# Reading a nanobody interface, one mutation at a time

The target is a VOC domain-containing protein from the marine bacterium Ferrimonas. The binder is a nanobody, a single antibody domain that usually grips its target with three loops, CDR1 to CDR3. Both are numbered sequentially along the chains shown here, so the nanobody numbers don't follow an antibody scheme.

Target sequence: MRPRFQAGRHIIIRIPPHEYPGNLSFYRDVLALEEDANYVDQGLGAHCFCFGDKRLVLSEVKTISQLEIWLHVETDNVDDAAFFLATHGVVRRDEIAPLPDNGGFWVCSGSGVIHLIDAMAS

Starting nanobody: QVQLQESGGGLVQPGGSLRLSCAASGSVIRGNTVGWYRQAPGKQREPVAISDPNGIAFYAEPVKGRFTISRDNAQNKVYLQMNSLKPEDTAVYYCWLFLESLDRQSWGQGTQVTVSS

Structure prediction before any mutation:
Amino acid sequence: MRPRFQAGRHIIIRIPPHEYPGNLSFYRDVLALEEDANYVDQGLGAHCFCFGDKRLVLSEVKTISQLEIWLHVETDNVDDAAFFLATHGVVRRDEIAPLPDNGGFWVCSGSGVIHLIDAMAS
Amino acid sequence: QVQLQESGGGLVQPGGSLRLSCAASGSVIRGNTVGWYRQAPGKQREPVAISDPNGIAFYAEPVKGRFTISRDNAQNKVYLQMNSLKPEDTAVYYCWLFLESLDRQSWGQGTQVTVSS
Repeated sequence: MRPRFQAGRHIIIRIPPHEYPGNLSFYRDVLALEEDANYVDQGLGAHCFCFGDKRLVLSEVKTISQLEIWLHVETDNVDDAAFFLATHGVVRRDEIAPLPDNGGFWVCSGSGVIHLIDAMAS
Repeated sequence: QVQLQESGGGLVQPGGSLRLSCAASGSVIRGNTVGWYRQAPGKQREPVAISDPNGIAFYAEPVKGRFTISRDNAQNKVYLQMNSLKPEDTAVYYCWLFLESLDRQSWGQGTQVTVSS
């Protein structure tokens, strides 16, 4: 059975310190996107913008030298998704970050964009 | 062109075991995803077991706990140990290789497995 995939809710832009002020100014001041007033950053200085039905999270990360974009993808069956992706040569990247409690996992696209494959809500 | 050759198929009684072997024409097992597919008469070819480059194994639900995939990077071979065989496992079994650097698949010629009383 082919698993179903859909866009998750988060787009995370991880930004090195020297690029962070300019990126923040672009989204907050030039584009004037609405900030999510209910978003609580755990002291990392992250900003979360409303972006249609998505949350666009800008996070300053001192340990990277180049901007990274992490995308969230949801699936109706995490185990079936892992198997299906393996049949297409997509390798799990369990080393990228801690795995979610619900059995989700990380993969990279052919160009190296990091994706969290996670269970659909409910 | 990578060539894959299966062996080890045959006729076996229900509850029996078989070990399939796949030899590759070149040092192509290391670093690539490999596996076994099967095709029963009148059905589409379906994945059975996959081994990724990190050694993580994936199994189709009907074979979990009964089949074990393994690879030998040094000998350039892939194996499928099939235990507790059932008539439903009757199919032609194909060795499969995904060449990540070329974004292409390679297939073996297939070996017949028949599980019958």

Every structure and every verdict on binding below is computed; none of it was measured in a lab.

In the starting model, the nanobody sits on a target helix and the loop that follows it. The helix offers Ala82, Phe83, Ala86, Thr87 and His88. The loop runs from Gly89 through Val90, Val91, Arg92 and Arg93, and Asp94 and Glu95 lie just beyond.

Most of the nanobody's contacts come from CDR2. Ile50 rests on Phe83, Ala86 and Thr87, while Phe58 covers Ala82, Phe83, Ala86 and Arg92. Pro53 meets Val91. From CDR3, Trp96 reaches Thr87 and Phe98 sits against His88 and Gly89. Two framework residues, Pro47 and Ala60, add contacts to Phe83.

Each trial changes the current lead, meaning the best design so far. A variant replaces the lead only if it is predicted to bind better.

## p.Ile50Val, p.Asp52Arg, p.Phe58Pro and p.Tyr59Phe

Tell me whether the variant with all four CDR2 mutations gains or loses predicted affinity for the target. It loses affinity, and the starting design stays the lead. Ile50 and Phe58 are main contacts on the helix, while Asp52 and Tyr59 only graze the target. The variant has no reliable modelled pose, so its new contacts can't be read. One likely factor is that proline is far smaller than phenylalanine and lacks its aromatic ring.

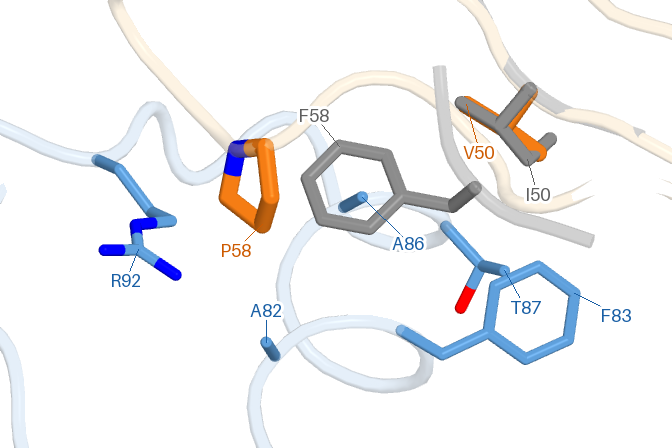
p.Phe58Pro and p.Ile50Val laid onto the starting pose, old side chains gray and new ones orange, with the target's Ala82, Phe83, Ala86, Thr87 and Arg92 in blue. Only one of the repeated predictions is pictured each time, with dashes for its possible hydrogen bonds; only those that persist from model to model count as bonds in the text.

## p.Ile56Leu, p.Phe58Val, p.Tyr59Arg and p.Phe98Met

Is predicted binding preserved, improved or reduced following these four mutations? Reduced, so the lead is unchanged. Ile56 lightly touches Asp94 and Tyr59 brushes Phe83, but Phe58 and Phe98 are both substantial contacts. The model again finds no dependable placement. Two aromatic side chains disappear at once, which may be what hurts, though the trial can't say which mutation matters most.

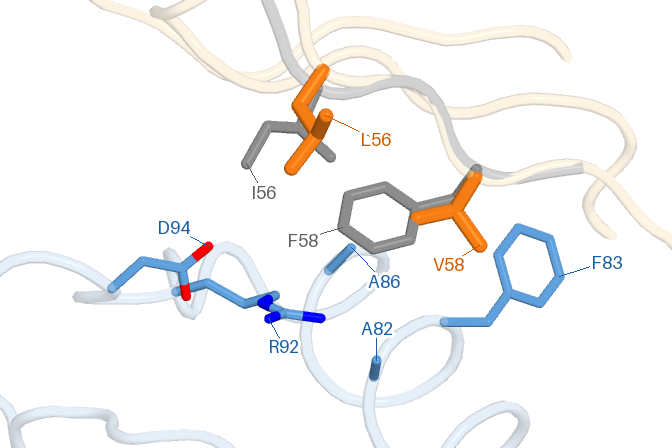
p.Phe58Val and p.Ile56Leu laid onto the earlier pose, near the target's Ala82, Phe83, Ala86, Arg92 and Asp94.

## p.Val28Thr and p.Phe58Tyr

Real talk: are p.Val28Thr and p.Phe58Tyr bad news for predicted binding? No, good news: binding is expected to rise, and this variant becomes the current lead. Residue 28, in CDR1, has no steady target contact before or after. Tyr58 keeps all of Phe58's partners: Ala82, Phe83, Ala86 and Arg92. Ile50 even loses its contact with Ala86, so the contacts don't explain the gain. Tyrosine does at least keep the aromatic ring while adding a polar group.

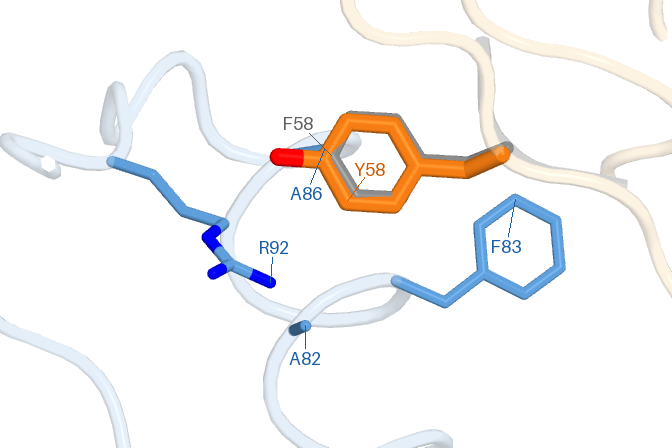
p.Phe58Tyr beside the target's Ala82, Phe83, Ala86 and Arg92.

## p.Thr33Arg and p.Ile56Tyr

Any predicted binding penalty from p.Thr33Arg and p.Ile56Tyr? Yes, a large one, and the lead stays put. Thr33, in CDR1, lightly touches Ala86, Gly89 and Val91, while Ile56 now rests on Arg92. The variant's pose is too uncertain to show what replaces those contacts. Arginine is much larger than threonine and carries a charge, so it may be a poor fit beside small and greasy target residues.

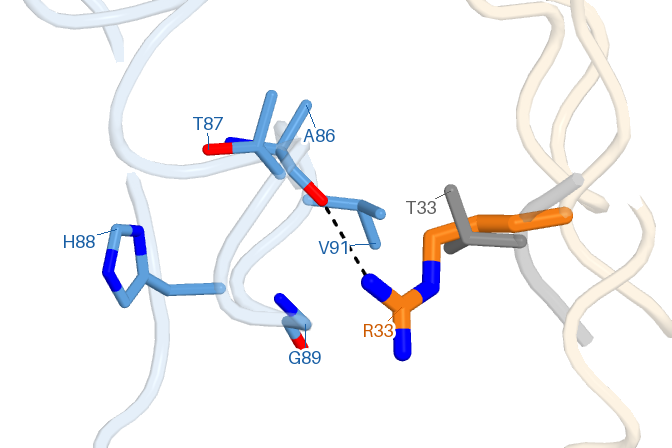
p.Thr33Arg beside the target's Ala86, Thr87, His88, Gly89 and Val91.

## p.Asn54Tyr and p.Tyr58Trp

Tell me whether the p.Asn54Tyr and p.Tyr58Trp variant gains or loses predicted affinity. It loses a great deal, and the lead is kept. Asn54 grazes Val91 and Arg92, and Tyr58 is the broad contact over the helix. No trustworthy pose emerges for the pair. Both new side chains are bulkier than the old ones, so crowding is a reasonable suspicion, but the two effects can't be separated.

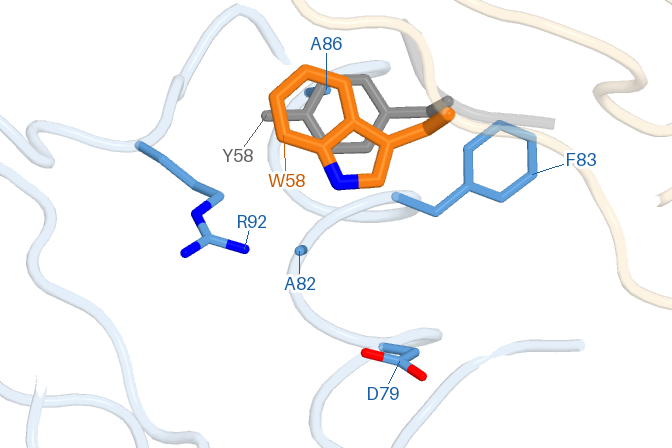
p.Tyr58Trp beside the target's Asp79, Ala82, Phe83, Ala86 and Arg92.

## p.Asn54Gln and p.Phe98Tyr

Is predicted binding preserved, improved or reduced following p.Asn54Gln and p.Phe98Tyr? Reduced, and the lead holds. Here the pose is readable. Tyr98 still sits against His88 and Gly89, just as Phe98 did. Gln54 keeps a light touch on Arg92 but loses the one on Val91. That is a small change, and the contacts don't fully account for the drop.

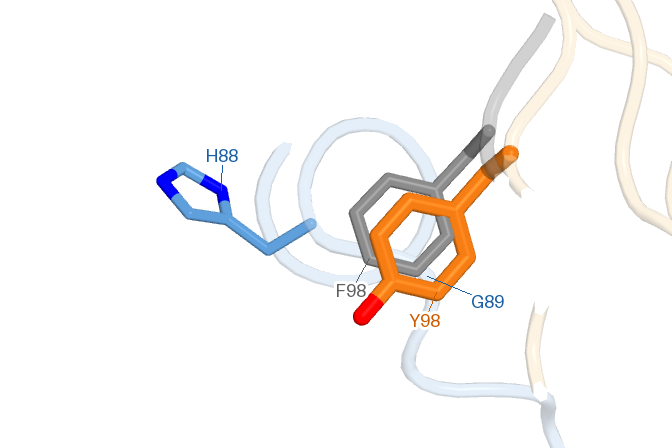
p.Phe98Tyr beside the target's His88 and Gly89.

## p.Ile50Phe and p.Phe98Leu

Real talk: are p.Ile50Phe and p.Phe98Leu bad news for predicted binding? Yes, binding suffers badly in the model, and the lead is retained. Ile50 contacts Phe83 and Thr87, and Phe98 contacts His88 and Gly89. Neither replacement can be placed with confidence. Both stay greasy, so hydrophobicity alone doesn't seem to be enough; size and shape probably count too.

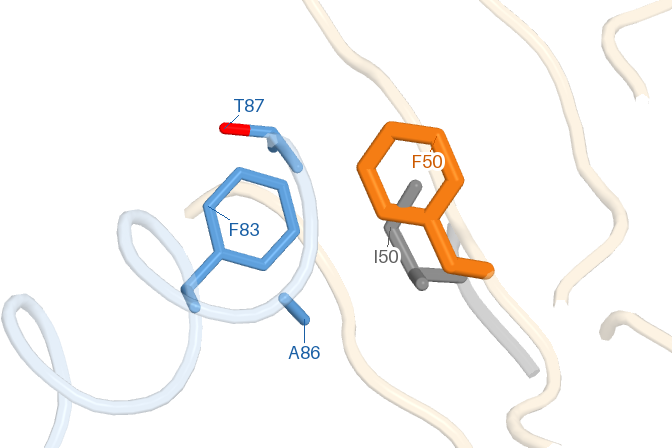
p.Ile50Phe beside the target's Phe83, Ala86 and Thr87.

## p.Ile50Arg and p.Tyr58Phe

Any predicted binding penalty from p.Ile50Arg and p.Tyr58Phe? Yes, a severe one, so the lead remains. Ile50 rests on Phe83 and Thr87, and Tyr58 covers the helix and Arg92. The variant has no reliable pose. Phe58 was already present in the starting design, which makes Arg50 the likelier problem: it swaps a greasy side chain for a charged one next to Phe83.

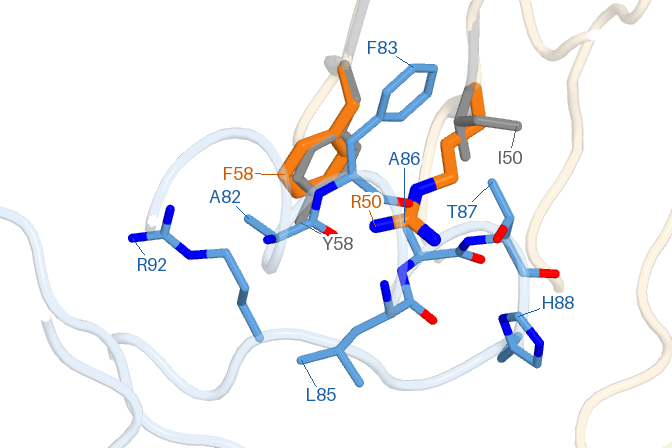
p.Tyr58Phe and p.Ile50Arg laid onto the earlier pose, near the target's Ala82, Phe83, Leu85, Ala86, Thr87, His88 and Arg92.

## p.Ile56Tyr and p.Asp103Arg

Tell me whether the p.Ile56Tyr and p.Asp103Arg variant gains or loses predicted affinity. It gains affinity and becomes the current lead. Ile56 contacted only Arg92; Tyr56 keeps that contact, adds Asp94 and forms a hydrogen bond with it. Asp103, in CDR3, had no steady contact, whereas Arg103 hydrogen-bonds to the backbone of His88 and Gly89. Asn54 also gains a hydrogen bond to the backbone of Arg92. These new polar contacts plausibly drive the gain, though the two mutations came together.

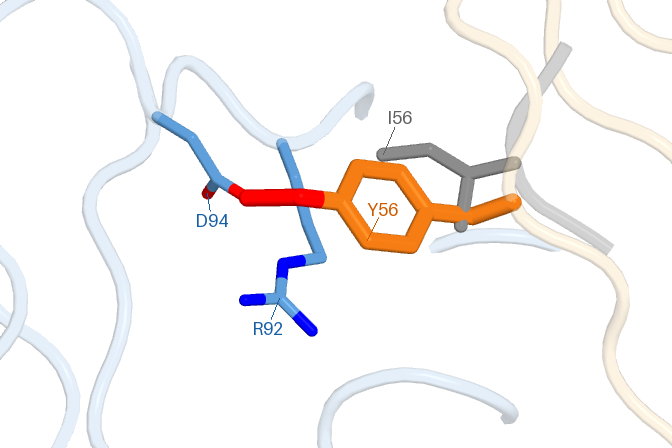
p.Ile56Tyr beside the target's Arg92 and Asp94.

## p.Phe98Asp and p.Arg103Asn

Is predicted binding preserved, improved or reduced following p.Phe98Asp and p.Arg103Asn? Sharply reduced, so the lead stands. Asp98 loses His88 and barely reaches Gly89. Asn103 has no steady contact, so the hydrogen bonds made by Arg103 are gone. The likely reason is simple: two CDR3 anchors are given up at once, although their shares of the loss can't be divided.

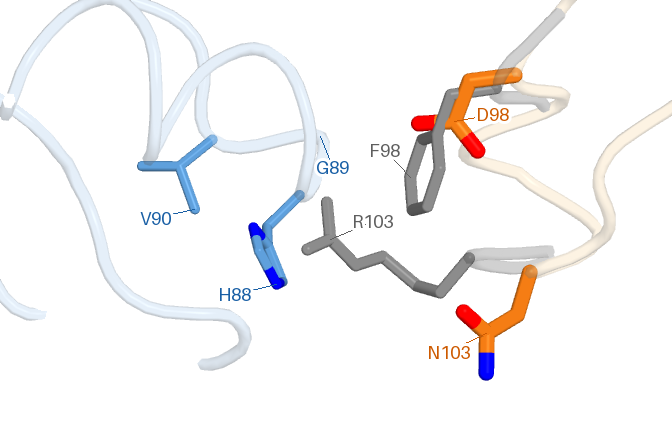
p.Phe98Asp and p.Arg103Asn beside the target's His88, Gly89 and Val90.

## p.Ile29Val, p.Ala57Thr, p.Glu100Gln and p.Ser101Glu

Real talk: are these four mutations, spread over all three CDRs, bad news for predicted binding? No, good news: binding is expected to improve, and the variant becomes the current lead. Residues 29, 57 and 101 have no steady target contact before or after. Glu100 only skimmed Gly89, but Gln100 hydrogen-bonds to its backbone. Elsewhere, Ile50 regains Ala86, and Asp52 now hydrogen-bonds to the backbone of Arg92. The added contacts fit the gain, but no single mutation can claim it.

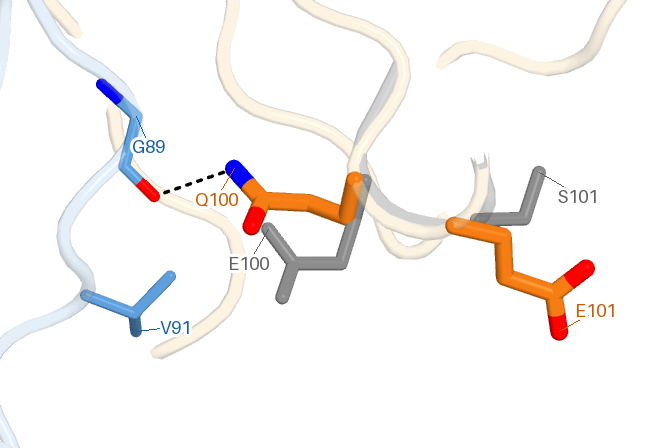
p.Glu100Gln and p.Ser101Glu beside the target's Gly89 and Val91.

## p.Ile50Trp and p.Tyr56Gln

Any predicted binding penalty from p.Ile50Trp and p.Tyr56Gln? Yes, a heavy one, and the lead is unchanged. Ile50 touches Phe83, Ala86 and Thr87, while Tyr56 spans Arg92 and Asp94. No dependable pose shows where the new side chains go. Tryptophan is much larger than isoleucine, so it may not fit where Ile50 does, and Gln56 also gives up an aromatic ring.

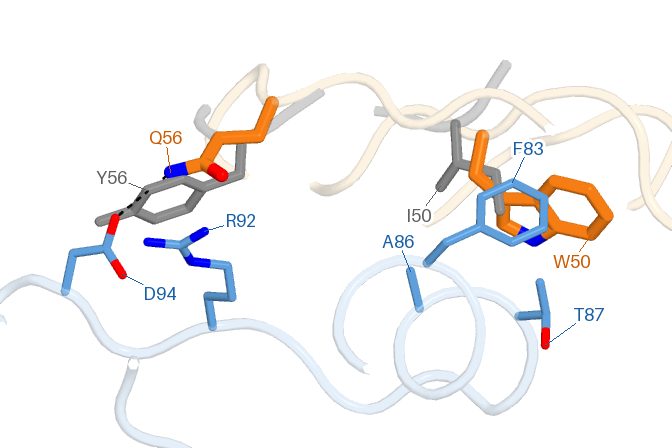
p.Ile50Trp and p.Tyr56Gln beside the target's Phe83, Ala86, Thr87, Arg92 and Asp94.

## p.Tyr56Arg and p.Gln105Glu

Tell me whether the p.Tyr56Arg and p.Gln105Glu variant gains or loses predicted affinity. Neither; affinity is about the same, and the lead is kept. Arg56 still contacts Arg92 and forms a salt bridge with Asp94. Residue 105 has no steady contact either way. Asp52 and Asn54 lose their hydrogen bonds to the backbone of Arg92, and Asn54 leaves Val91. Attraction to Asp94 may be offset by placing Arg56 near the like-charged Arg92.

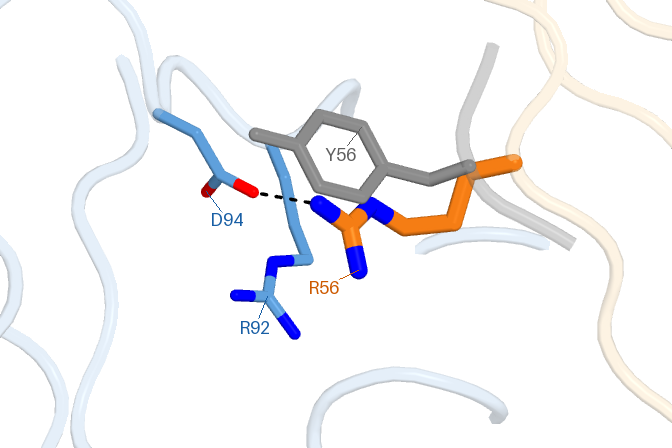
p.Tyr56Arg beside the target's Arg92 and Asp94.

## p.Ile50Thr, p.Tyr56Ser, p.Tyr58Phe and p.Gln100Glu

Is predicted binding preserved, improved or reduced following these four mutations? Greatly reduced, so the lead stays. All four positions contact the target: Ile50 and Tyr58 on the helix, Tyr56 at Arg92 and Asp94, and Gln100 at the backbone of Gly89. The variant's pose can't be trusted. Thr50 and Ser56 are smaller than the residues they replace, so lost contact area is a fair guess.

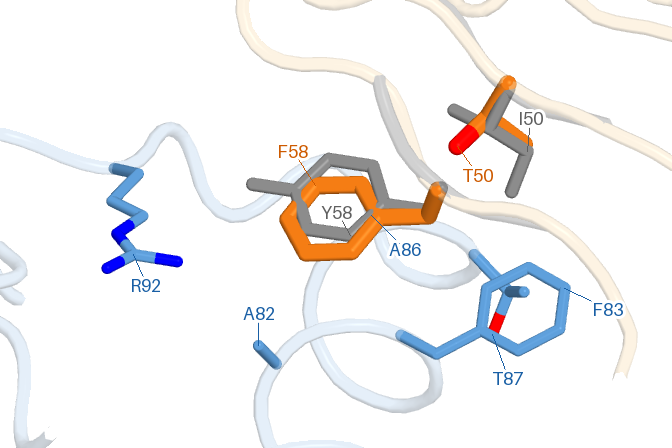
p.Tyr58Phe and p.Ile50Thr laid onto the earlier pose, near the target's Ala82, Phe83, Ala86, Thr87 and Arg92.

## p.Tyr56Arg and p.Tyr59Thr

Real talk: are p.Tyr56Arg and p.Tyr59Thr bad news for predicted binding? No, it's neutral news, and the lead doesn't change. Arg56 again pairs with Asp94 while sitting near Arg92. Thr59 grazes Phe83 just as Tyr59 did. Ile50 loses Ala86, Asp52 loses its hydrogen bond to the backbone of Arg92, and Asn54 loses Val91. The new salt bridge may roughly pay for those losses.

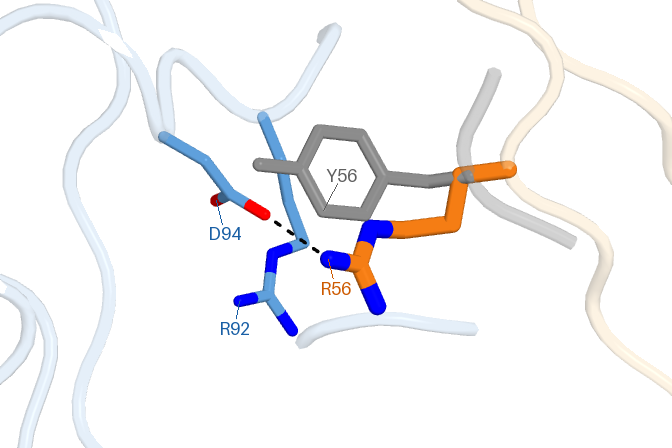
p.Tyr56Arg, here from the variant that also carries p.Tyr59Thr, beside the target's Arg92 and Asp94.

## p.Asp52Asn and p.Phe98Val

Any predicted binding penalty from p.Asp52Asn and p.Phe98Val? Yes, a large one, and the lead survives. Asn52 rests on Val91 but loses Asp52's hydrogen bond to the backbone of Arg92. Val98 loses His88 and only skims Gly89. Tyr58 picks up Arg92, which evidently isn't enough. Valine's smaller, non-aromatic side chain probably contributes, but the two mutations can't be told apart.

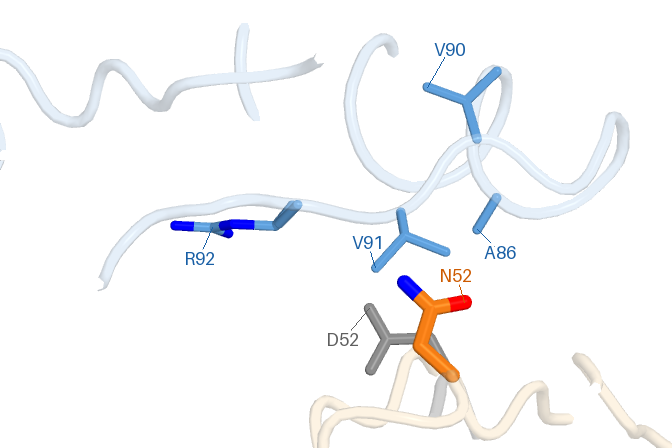
p.Asp52Asn beside the target's Ala86, Val90, Val91 and Arg92.

## p.Pro53Ile, p.Tyr56Leu, p.Tyr58Phe and p.Tyr59Phe

Tell me whether this four-mutation CDR2 variant gains or loses predicted affinity. It loses affinity, and the lead remains. Ile53 still meets Val91, and Phe59 still brushes Phe83. Phe58 keeps the helix and adds Arg92. Leu56, however, holds Arg92 but not Asp94, and Asp52 and Asn54 lose contacts with Arg92 and Val91 respectively. Three tyrosine hydroxyls are gone, so lost polarity may be part of the cost.

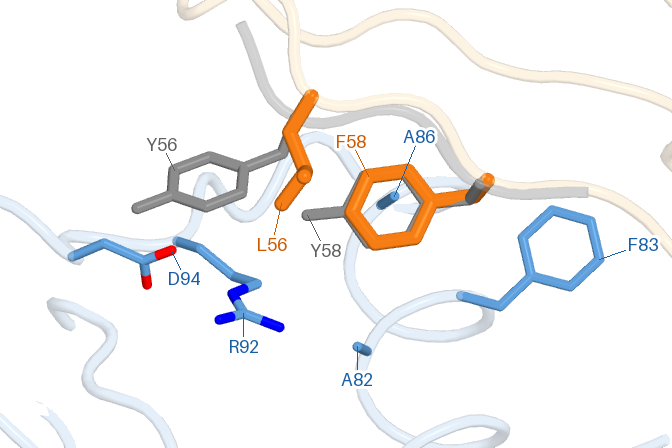
p.Tyr58Phe and p.Tyr56Leu beside the target's Ala82, Phe83, Ala86, Arg92 and Asp94.

## p.Asp52Tyr and p.Phe98Leu

Is predicted binding preserved, improved or reduced following p.Asp52Tyr and p.Phe98Leu? Strongly reduced, so the lead is kept. Asp52 hydrogen-bonds to the backbone of Arg92, and Phe98 covers His88 and Gly89. The model offers no firm pose for the variant. Tyr52 is bulkier and lacks aspartate's charge, while Leu98 lacks an aromatic ring; either could matter.

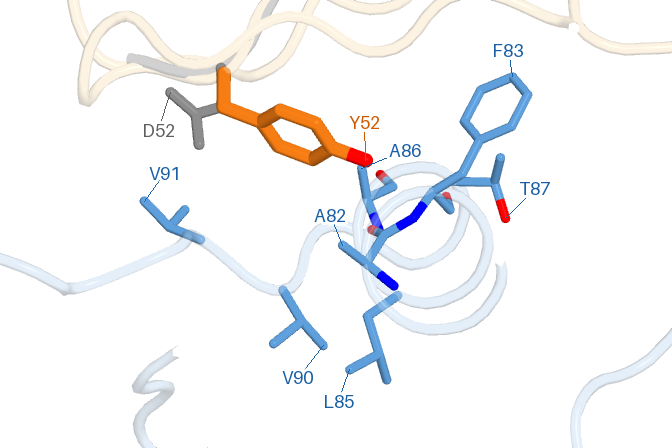
p.Asp52Tyr laid onto the earlier pose, near the target's Ala82, Phe83, Leu85, Ala86, Thr87, Val90 and Val91.

## The best design

The overall best is the lead that came from p.Ile29Val, p.Ala57Thr, p.Glu100Gln and p.Ser101Glu. It also carries p.Val28Thr, p.Phe58Tyr, p.Ile56Tyr and p.Asp103Arg. It is predicted to bind far better than the starting design, with moderate confidence in its modelled interface.

Final nanobody: QVQLQESGGGLVQPGGSLRLSCAASGSTVRGNTVGWYRQAPGKQREPVAISDPNGYTYYAEPVKGRFTISRDNAQNKVYLQMNSLKPEDTAVYYCWLFLQELRRQSWGQGTQVTVSS

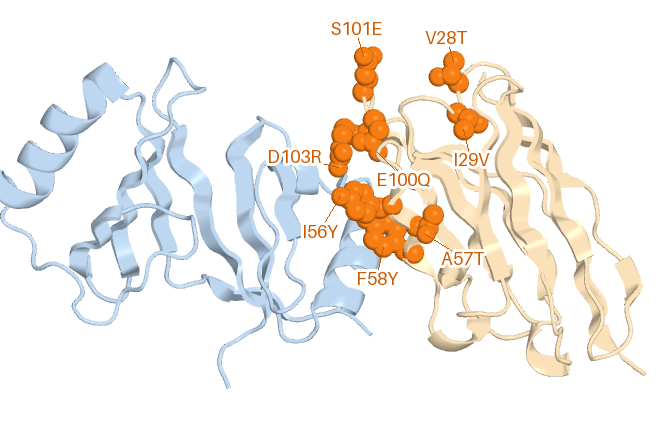
The whole final complex, with the target pale blue, the nanobody pale orange and the side chains that differ from the start shown as orange spheres.

## What this target wants from a binder

The predictions favor a greasy center with polar contacts around it. At position 50, facing Phe83, Ala86 and Thr87, they favor isoleucine. Variants with smaller, larger, polar or charged replacements all do worse, though always alongside other mutations.

Position 58 favors a broad aromatic side chain over the helix. Tyrosine is in every improved lead, phenylalanine keeps the contacts, and variants with proline, valine or tryptophan fare worse. Position 98, against His88 and Gly89, favors phenylalanine. Every variant that replaces it loses predicted affinity, even the one with tyrosine, which keeps the same contacts.

Around the edge, position 56 needs a side chain that can engage both Arg92 and Asp94. Tyrosine does this well, and arginine looks like an even trade. Asp52 and Asn54 are best left alone, since they hydrogen-bond to the backbone of Arg92 and no variant that changes either one improves. In CDR3, Gln100 and Arg103 appear useful for reaching the backbone of Gly89 and His88.

What to avoid, on these predictions, is charge at position 50, extra bulk at positions 50 and 58, and the loss of the aromatic ring at 98. Arginine at position 33 is also suspect: Tyr56, its partner in that failed variant, later appears in an improved lead. Because every trial combines mutations, these are leanings to test one at a time.